# Mutating a minibinder against shikimate kinase

A methionine lies at the heart of this site on bacterial shikimate kinase, its greasy side chain sharing a helix with a threonine, a valine, a lysine and a glutamate.

Target sequence: MAAKGAEKTAGSVVLIGMPGAGKSTIGVMLAKELAKDFVDTDVLIQVREGRTLQSIMDGADYLHLRQIEEAALLDAHLPAHVVATGGSAVYSDAGMQHLKQYGVAVFLDLPLADLQRRIHNYAERGIARRPGQTFEALFAERRTLYLQHADIVVDCHDKTPERIIGEIIRALARF

Starting binder, 72 residues: MRKPFAEMTEEEQDEYFAPFIAPALRIRIDEFGLDEEAYERLARRYLPPDKADAEMVVYREIMREKAEEAGQ

Modelled complex:
Amino acid sequence: MAAKGAEKTAGSVVLIGMPGAGKSTIGVMLAKELAKDFVDTDVLIQVREGRTLQSIMDGADYLHLRQIEEAALLDAHLPAHVVATGGSAVYSDAGMQHLKQYGVAVFLDLPLADLQRRIHNYAERGIARRPGQTFEALFAERRTLYLQHADIVVDCHDKTPERIIGEIIRALARF
Amino acid sequence: MRKPFAEMTEEEQDEYFAPFIAPALRIRIDEFGLDEEAYERLARRYLPPDKADAEMVVYREIMREKAEEAGQ
């Protein structure tokens, strides 16, 4: 696609993936590599609500948290950012389309076993899910959504942070 | 509060990111099992030299504390 350089341009990189995929850590390192600003949407939610995510989840069901998250995404103006999203952001079609208007979505893809090893206490990280849903069922459900929204998929299995970042950067250059 | 990121010098960007990168590296000790060599490589890549030096002191303290908790 032969676009002039100026029109390609102020791109954001929206990281999606399960809790434990390393979105914030990879995100901040990637932002430094790309000389872009960085934001974690969980922080945006907390600032807008004046409460921690855990406090919000303690007072609301998982569907209400998704509505709060969607509102925060839709209100955000994030050109030229690397954006680390919460694991449930992909449930909001409108929120994802809003974030992607400035750039591309990158799915940090990890096998279930890798995620389980990384998140010993994943319930304590405020994972919004229906009562009784296993992590395996949540993984399968969300992976379908991550794949639907992703412009780039990076297989993170057995890769160092530097390698993952390098793969993202190379994929961004071809996109 | 802060000037637009596009108006920052490289030094200002380094100082902007250092407070985010250092905690992110500490999380990676646990999540990825980073040994000292891997930790130092990331610190030197993503932090200014003086902050990378300071971060290695922090890493060694963290690892000493973990050894005391586990080996005693």
């Amino acid at each position: 696609m032969a676009a002039k350089g100026a029109e390609k341009t102020a791109g954001s990189v929206v990281l999606i993936g399960m809790p434990g995929a390393g979105k914030s850590t990879i995100g901040v390192m990637l932002a430094k590599e790309l000389a872009k600003d960085f934001v974690d949407t969980d922080v945006l939610i907390q600032v807008r609500e004046g409460r921690t995510l855990q406090s919000i989840m303690d007072g609301a069901d998982y569907l209400h948290l998704r509505q709060i998250e969607e509102a925060a995404l839709l209100d955000a103006h994030l050109p030229a950012h690397v954006v680390a999203t919460g694991g449930s952001a992909v449930y909001s079609d409108a929120g994802m389309q809003h974030l992607k208007q400035y750039g591309v979505a990158v799915f940090l893809d990890l096998p279930l076993a890798d995620l389980q090893r990384r998140i010993h206490n994943y319930a304590e990280r405020g994972i919004a899910r229906r009562p009784g849903q296993t992590f395996e069922a949540l993984f399968a459900e969300r992976r379908t959504l991550y794949l639907q929204h992703a412009d780039i998929v990076v297989d993170c299995h057995d890769k160092t942070p530097e390698r993952i970042i390098g793969e993202i950067i190379r994929a961004l250059a071809r996109f | 509060m802060r000037k637009p990121f596009a108006e920052m010098t490289e030094e200002e960007q380094d100082e902007y990111f250092a407070p985010f990168i250092a905690p992110a590296l500490r999380i990676r000790i646990d999540e990825f099992g980073l040994d000292e060599e891997a930790y130092e490589r990331l610190a030197r890549r993503y932090l200014p030299p003086d902050k990378a030096d300071a971060e290695m002191v922090v890493y060694r303290e963290i690892m000493r504390e973990k050894a005391e908790e586990a080996g005693q």

The structures here are computed, and so is every effect on binding; nothing is measured. Each variant is compared with the parent sequence, the best design up to that point. Mutations are always in the binder.

## 1. Positions 21 and 41

Serine in place of Ile21, with histidine in place of Arg41, is predicted to destabilize the complex. In the parent, Ile21 on helix 1 rests against target Val28 and Lys32, while Arg41 on helix 2 forms a salt bridge with target Glu162. The variant has no reliable pose, perhaps because it gives up both hydrophobic bulk and a dependable charge. The parent stays.

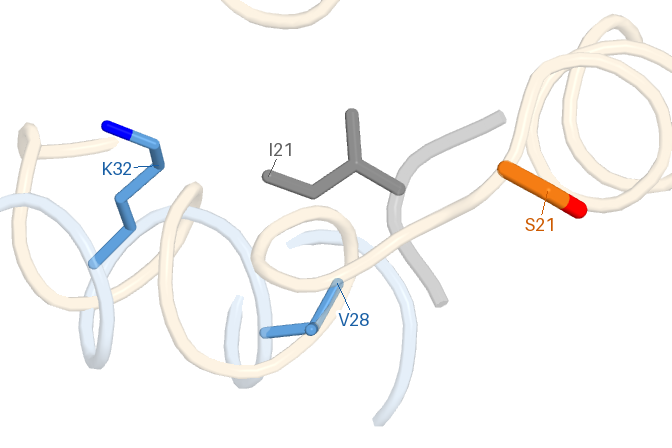
Serine in place of Ile21, overlaid on the parent's pose near target Val28 and Lys32, with the old side chain gray, the new one orange and target residues blue. Here and below, any dashes link polar atoms that lie close in one sampled model; a bond that most other predictions lack is treated as absent in the text.

## 2. Positions 31 and 41

With asparagine in place of Glu31 and leucine in place of Arg41, the modelled interaction gets weaker. Glu31 only grazes target Arg118, so losing the bridge from Arg41 to target Glu162 is the likelier cause. The variant cannot be placed with confidence and is dropped.

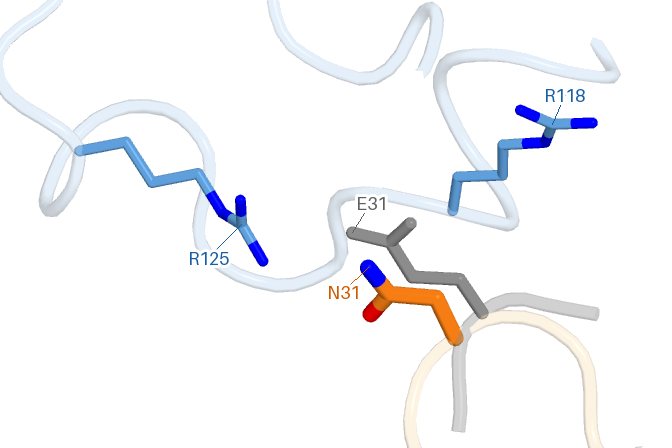
Asparagine in place of Glu31, overlaid on the parent's pose near target Arg118 and Arg125.

## 3. Positions 45 and 46

Serine in place of Arg45 and threonine in place of Tyr46 are together predicted to destabilize the complex. Both original helix 2 residues engage target Glu33, by salt bridge and hydrogen bond respectively, and Tyr46 also covers target Met29. The short replacements probably cannot reach that far. No dependable pose emerges, and the parent stands.

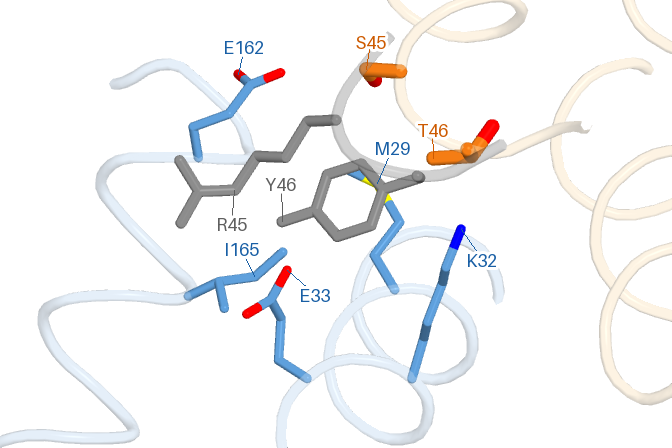
Threonine in place of Tyr46 and serine in place of Arg45, with target Met29, Lys32, Glu33, Glu162 and Ile165.

## 4. Positions 24 and 46

The modelled interaction for serine in place of Ala24, plus leucine in place of Tyr46, is weaker. Ala24 on helix 1 sits against target Thr25, where a hydroxyl may fit poorly. Leucine stays hydrophobic but cannot make the tyrosine's hydrogen bond to target Glu33. The pose is uncertain, and neither mutation is kept.

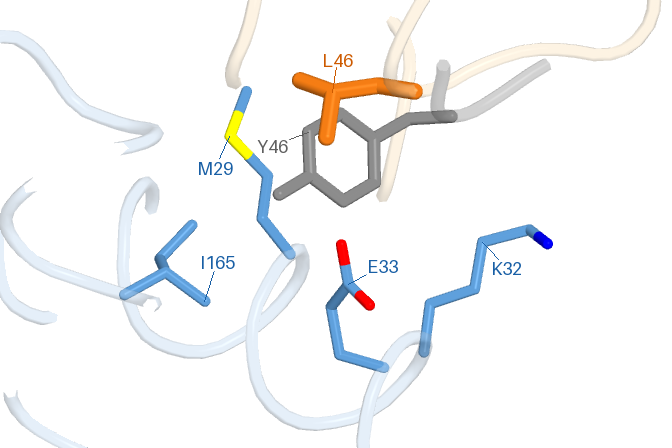
Leucine in place of Tyr46, overlaid on the parent's pose near target Met29, Lys32, Glu33 and Ile165.

## 5. Positions 24 and 45

Aspartate in place of Ala24, combined with tyrosine in place of Arg45, is predicted to destabilize the complex. One brings a charge to the close contact with target Thr25, and the other removes the charge that pairs with target Glu33. Either could explain the lack of a trustworthy pose. The parent is retained.

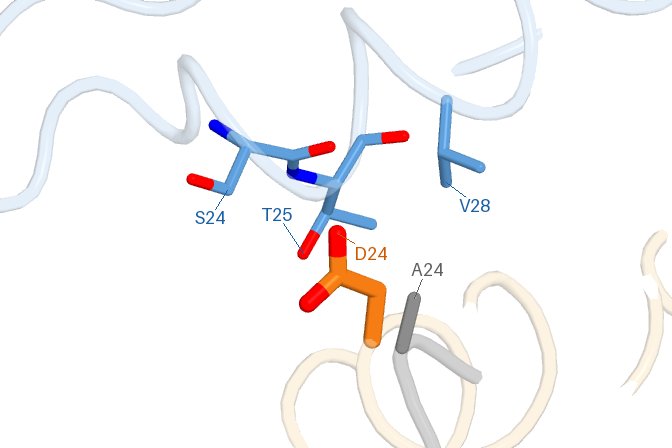
Aspartate in place of Ala24, overlaid on the parent's pose near target Ser24, Thr25 and Val28.

## 6. Position 17

With tyrosine in place of Phe17, the modelled interaction gets stronger. The phenylalanine on helix 1 lies against target Val28, Ala31 and Lys32. Tyrosine leaves Val28 but keeps the others, and it hydrogen-bonds to the backbone of target Ala31 and Lys36. Its hydroxyl appears to anchor the ring where the target helix ends. This variant becomes the parent sequence.

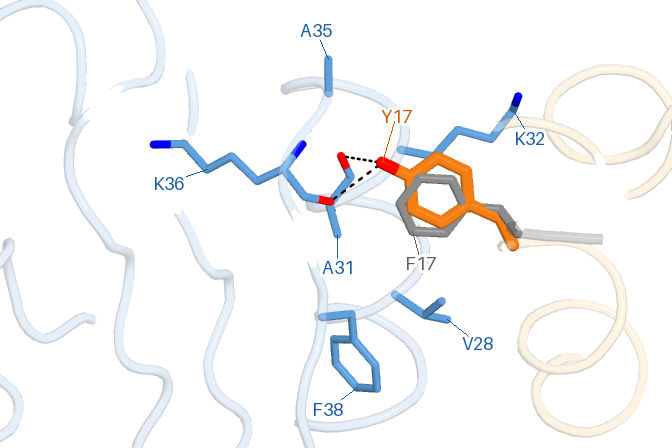
Tyrosine in place of Phe17, with target Val28, Ala31, Lys32 and Lys36.

## 7. Positions 20 and 50

Leucine in place of Phe20, alongside glutamate in place of Asp50, is predicted to stabilize the complex. Leucine preserves the contact with target Val28, so a ring seems unnecessary there. Position 50, on helix 3, has no lasting target contact either way. Binder Tyr46 gains a backbone hydrogen bond with target Lys32, but neither mutation can be credited alone. Both are carried forward.

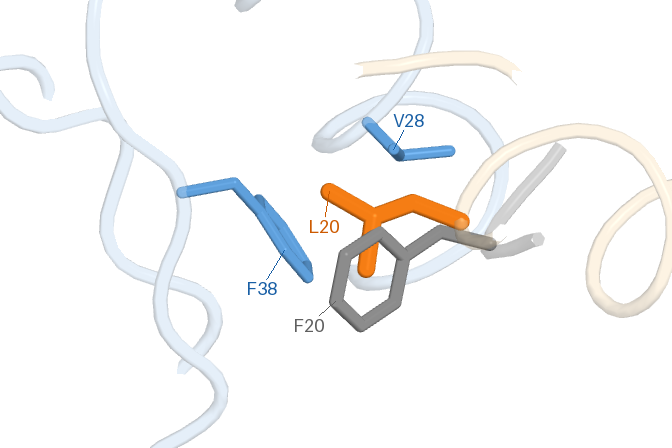
Leucine in place of Phe20, with target Val28 and Phe38.

## 8. Positions 23 and 34

Given alanine in place of Pro23 and phenylalanine in place of Leu34, the modelled interaction strengthens. Neither position touches the target steadily before or after, so the contacts offer little explanation. Removing a proline may make helix 1 more regular. Binder Arg28 now meets target Pro161, while binder Ile21 and Tyr46 lose contacts with target Lys32. Both mutations join the parent sequence.

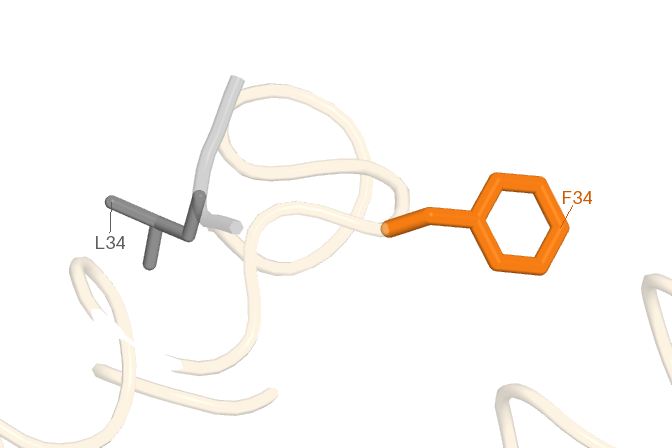
Phenylalanine in place of Leu34, with the old binder overlaid on the new pose and no target residue close enough to draw.

## 9. Positions 21 and 32

Valine in place of Ile21 and leucine in place of Phe32 are predicted to destabilize the complex. Ile21 spans target Val28 and Met29, whereas valine only brushes Val28. At the far end of helix 1, leucine loses the phenylalanine's contact with target Pro161. Both side chains seem too small for the job, and the parent stays.

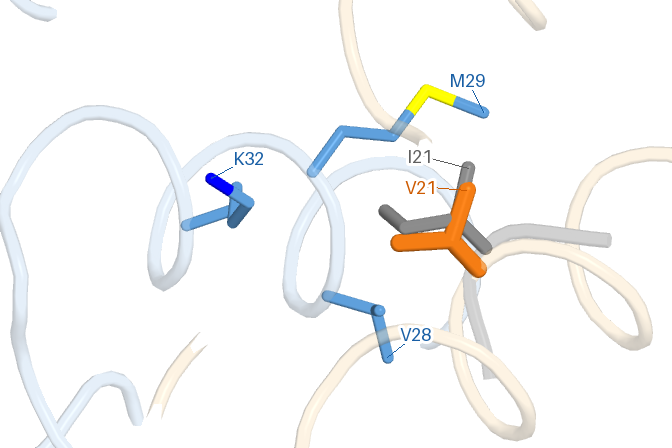
Valine in place of Ile21, with target Val28, Met29 and Lys32.

## 10. Positions 21 and 42

With tryptophan in place of Ile21 and arginine in place of Leu42, the modelled interaction gets much weaker. The pose shifts, and tryptophan keeps target Val28 but trades Met29 for a hydrogen bond to Thr25. Leu42 on helix 2 nestles among target Met29, Pro161 and Glu162; arginine abandons them and approaches target Arg118, where like charges probably repel. The variant is discarded.

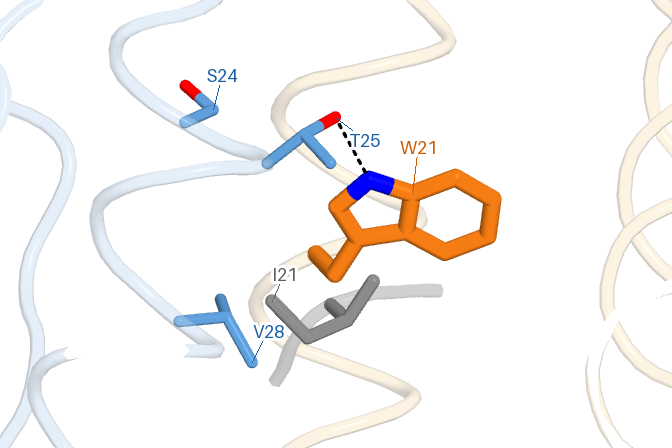
Tryptophan in place of Ile21 near target Ser24, Thr25 and Val28, with the old binder overlaid on the new pose.

## 11. Positions 14 and 54

Asparagine in place of Asp14, with lysine in place of Ala54, leaves the modelled interaction essentially unchanged. The salt bridge from position 14 to target Lys32 becomes a hydrogen bond, suggesting that the charge is dispensable. Position 54, on helix 3, stays off the interface. The parent is kept.

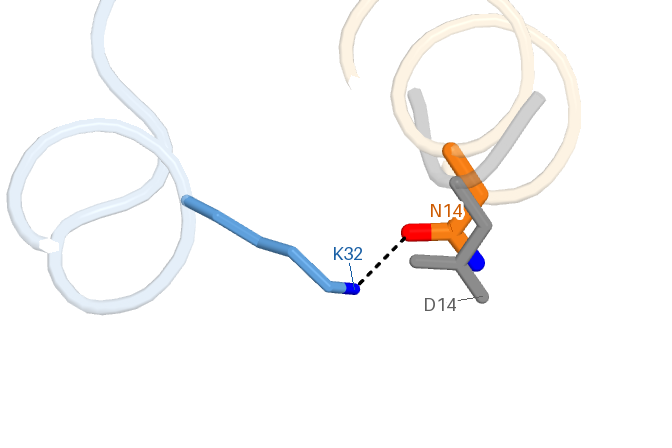
Asparagine in place of Asp14, with target Lys32.

## 12. Positions 24 and 42

Serine in place of Ala24 and methionine in place of Leu42 are predicted to destabilize the complex greatly. The binder docks differently. Serine leaves target Thr25 to hydrogen-bond with Asp40, and methionine merely skims Thr25, losing the leucine's contacts with target Met29, Pro161 and Glu162. A new hydrogen bond seems poor compensation for that packing. The parent stands.

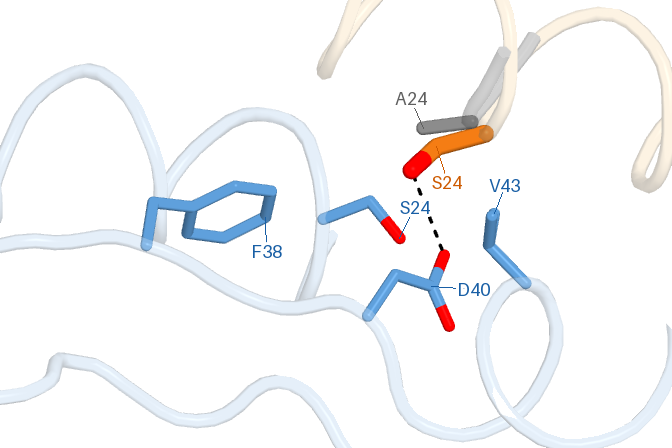
Serine in place of Ala24 near target Ser24, Phe38, Asp40 and Val43, with the old binder overlaid on the new pose.

## 13. Positions 19 and 63

The modelled interaction with alanine in place of Pro19 and lysine in place of Met63 is stronger. Neither position contacts the target steadily, so the cause is unclear, though helix 1 again sheds a proline. Binder Leu20 gains target Phe38, and binder Arg28 no longer crowds target Arg118. Meanwhile, binder Asp14 loses its salt bridge and binder Leu25 leaves target Met29. This is the new parent sequence.

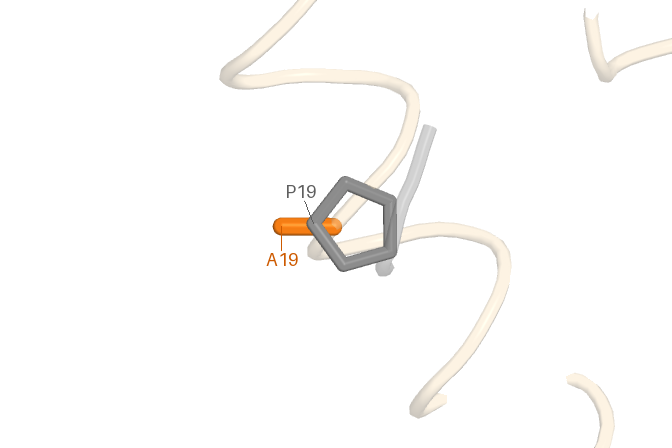
Alanine in place of Pro19, with no target residue close enough to draw.

## 14. Positions 27 and 66

Arginine in place of Ile27, paired with glutamine in place of Lys66, is predicted to destabilize the complex. Neither original residue holds the target, and the new arginine on helix 1 just reaches target Ser24. Its neighbour Arg28 again nears target Arg118, a likely repulsion, while binder Leu42 loses target Met29. The pair is dropped.

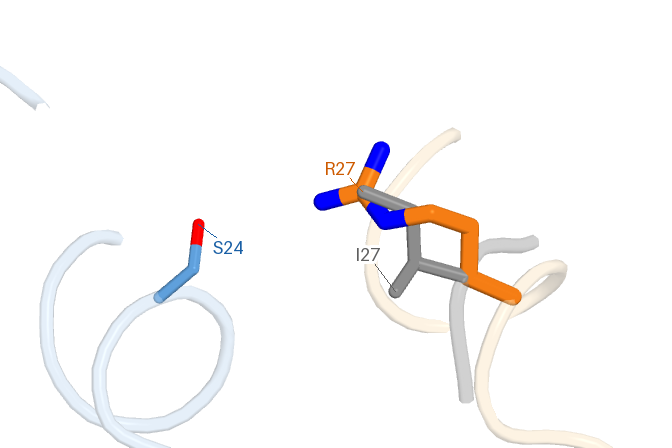
Arginine in place of Ile27, with target Ser24.

## 15. Positions 14 and 27

With asparagine in place of Asp14 and arginine in place of Ile27, the modelled interaction weakens sharply. Position 14 has no steady contact in either form. Arg27 gains a salt bridge with target Asp40, so the contacts at these positions do not account for the loss. The parent stays.

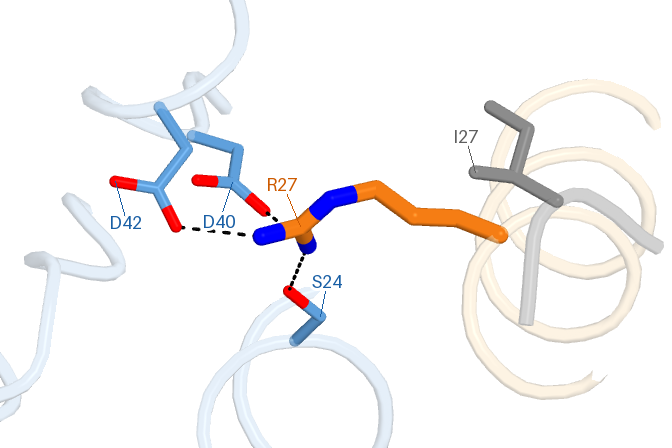
Arginine in place of Ile27 near target Ser24, Asp40 and Asp42, with the old binder overlaid on the new pose.

## 16. Position 27

Arginine in place of Ile27, on its own, is predicted to destabilize the complex severely. The isoleucine has no steady target contact to lose, yet the variant lacks a credible pose. Adjacent arginines at binder positions 27 and 28 may bring too much bulk and positive charge to this part of the site. The mutation is not adopted.

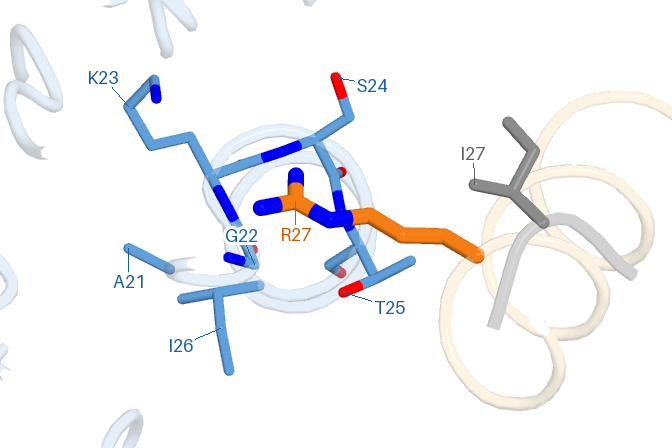
Arginine in place of Ile27, overlaid on the parent's pose near target Gly22, Lys23, Ser24 and Thr25.

## 17. Positions 27 and 28

With arginine in place of Ile27 and glycine in place of Arg28, the modelled interaction gets stronger. Glycine gives up the contacts of Arg28 with target Thr25 and Pro161. Arg27 now hydrogen-bonds to target Ser24 and Thr25, and binder Glu31 to Thr25 and the backbone of Gly22.

Only the glycine separates this variant from the previous one, so removing Arg28 appears to give Arg27 room or relieve repulsion. Glycine alone is untested. Both mutations enter the parent sequence.

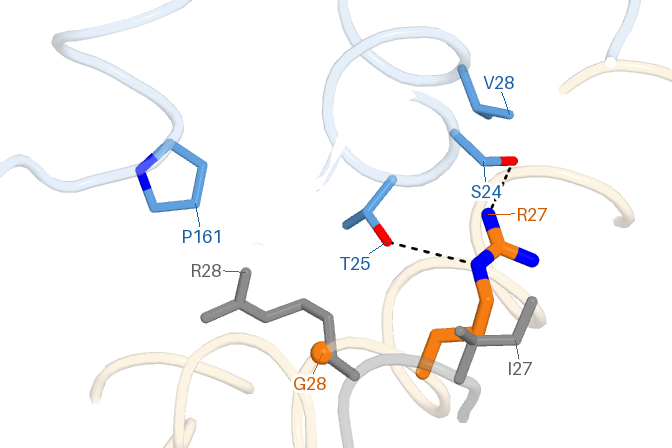
Arginine in place of Ile27 and glycine in place of Arg28, with target Ser24, Thr25, Val28 and Pro161.

## 18. Positions 21 and 27

Tryptophan in place of Ile21, with histidine in place of Arg27, is predicted to destabilize the complex substantially. Tryptophan keeps target Val28 and Met29, but binder Ala24 loses target Thr25, possibly displaced by the larger ring. The shorter histidine only grazes Thr25, forfeiting the arginine's hydrogen bonds to it and to target Ser24. Either mutation could be responsible, and the parent is retained.

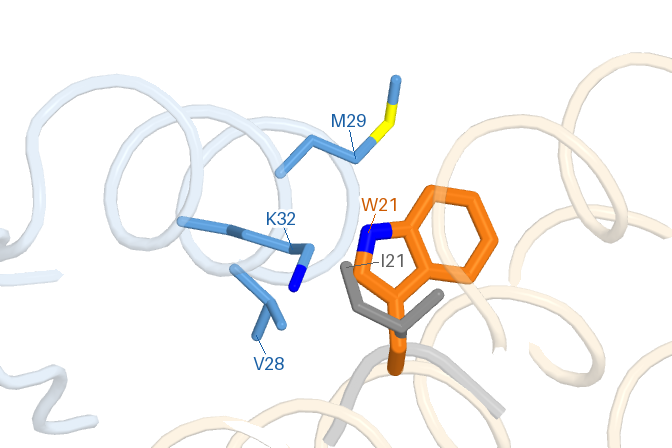
Tryptophan in place of Ile21, with target Val28, Met29 and Lys32.

## What this target wants from a binder

The best design is variant 17, which also carries the mutations of variants 6, 7, 8 and 13. Its interface is modelled with confidence, and its predicted interaction is far stronger than the starting binder's.

Final sequence: MRKPFAEMTEEEQDEYYAALIAAALRRGIDEFGFDEEAYERLARRYLPPEKADAEMVVYREIKREKAEEAGQ

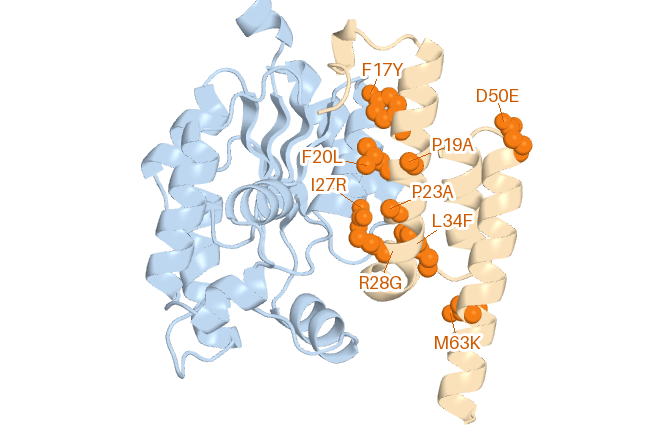
The final complex, with the target pale blue, the binder pale orange and side chains that differ from the start as orange spheres.

The predictions favor a hydrophobic centre of well-matched side chains. Binder Leu20, Ile21 and Leu42 cover target Val28, Met29 and Pro161, small Ala24 fits against target Thr25, and Phe32 and Phe34 also meet target Pro161.

Around that centre, they favor polar groups with enough reach. Binder Tyr17 hydrogen-bonds to target backbone, Arg41 pairs with target Glu162, and Arg45 and Tyr46 hold target Glu33. Binder Arg27, with glycine beside it, reaches target Ser24 and Thr25, while Glu31 engages target Gly22.

The predictions argue against resizing binder Ile21, putting polar residues at position 24, replacing Leu42, removing the helix 2 partners of the target's glutamates, or placing arginines at both 27 and 28. Helix 1 also seems better without its two prolines. Most of these lessons come from paired mutations, so the share of any single position remains an inference.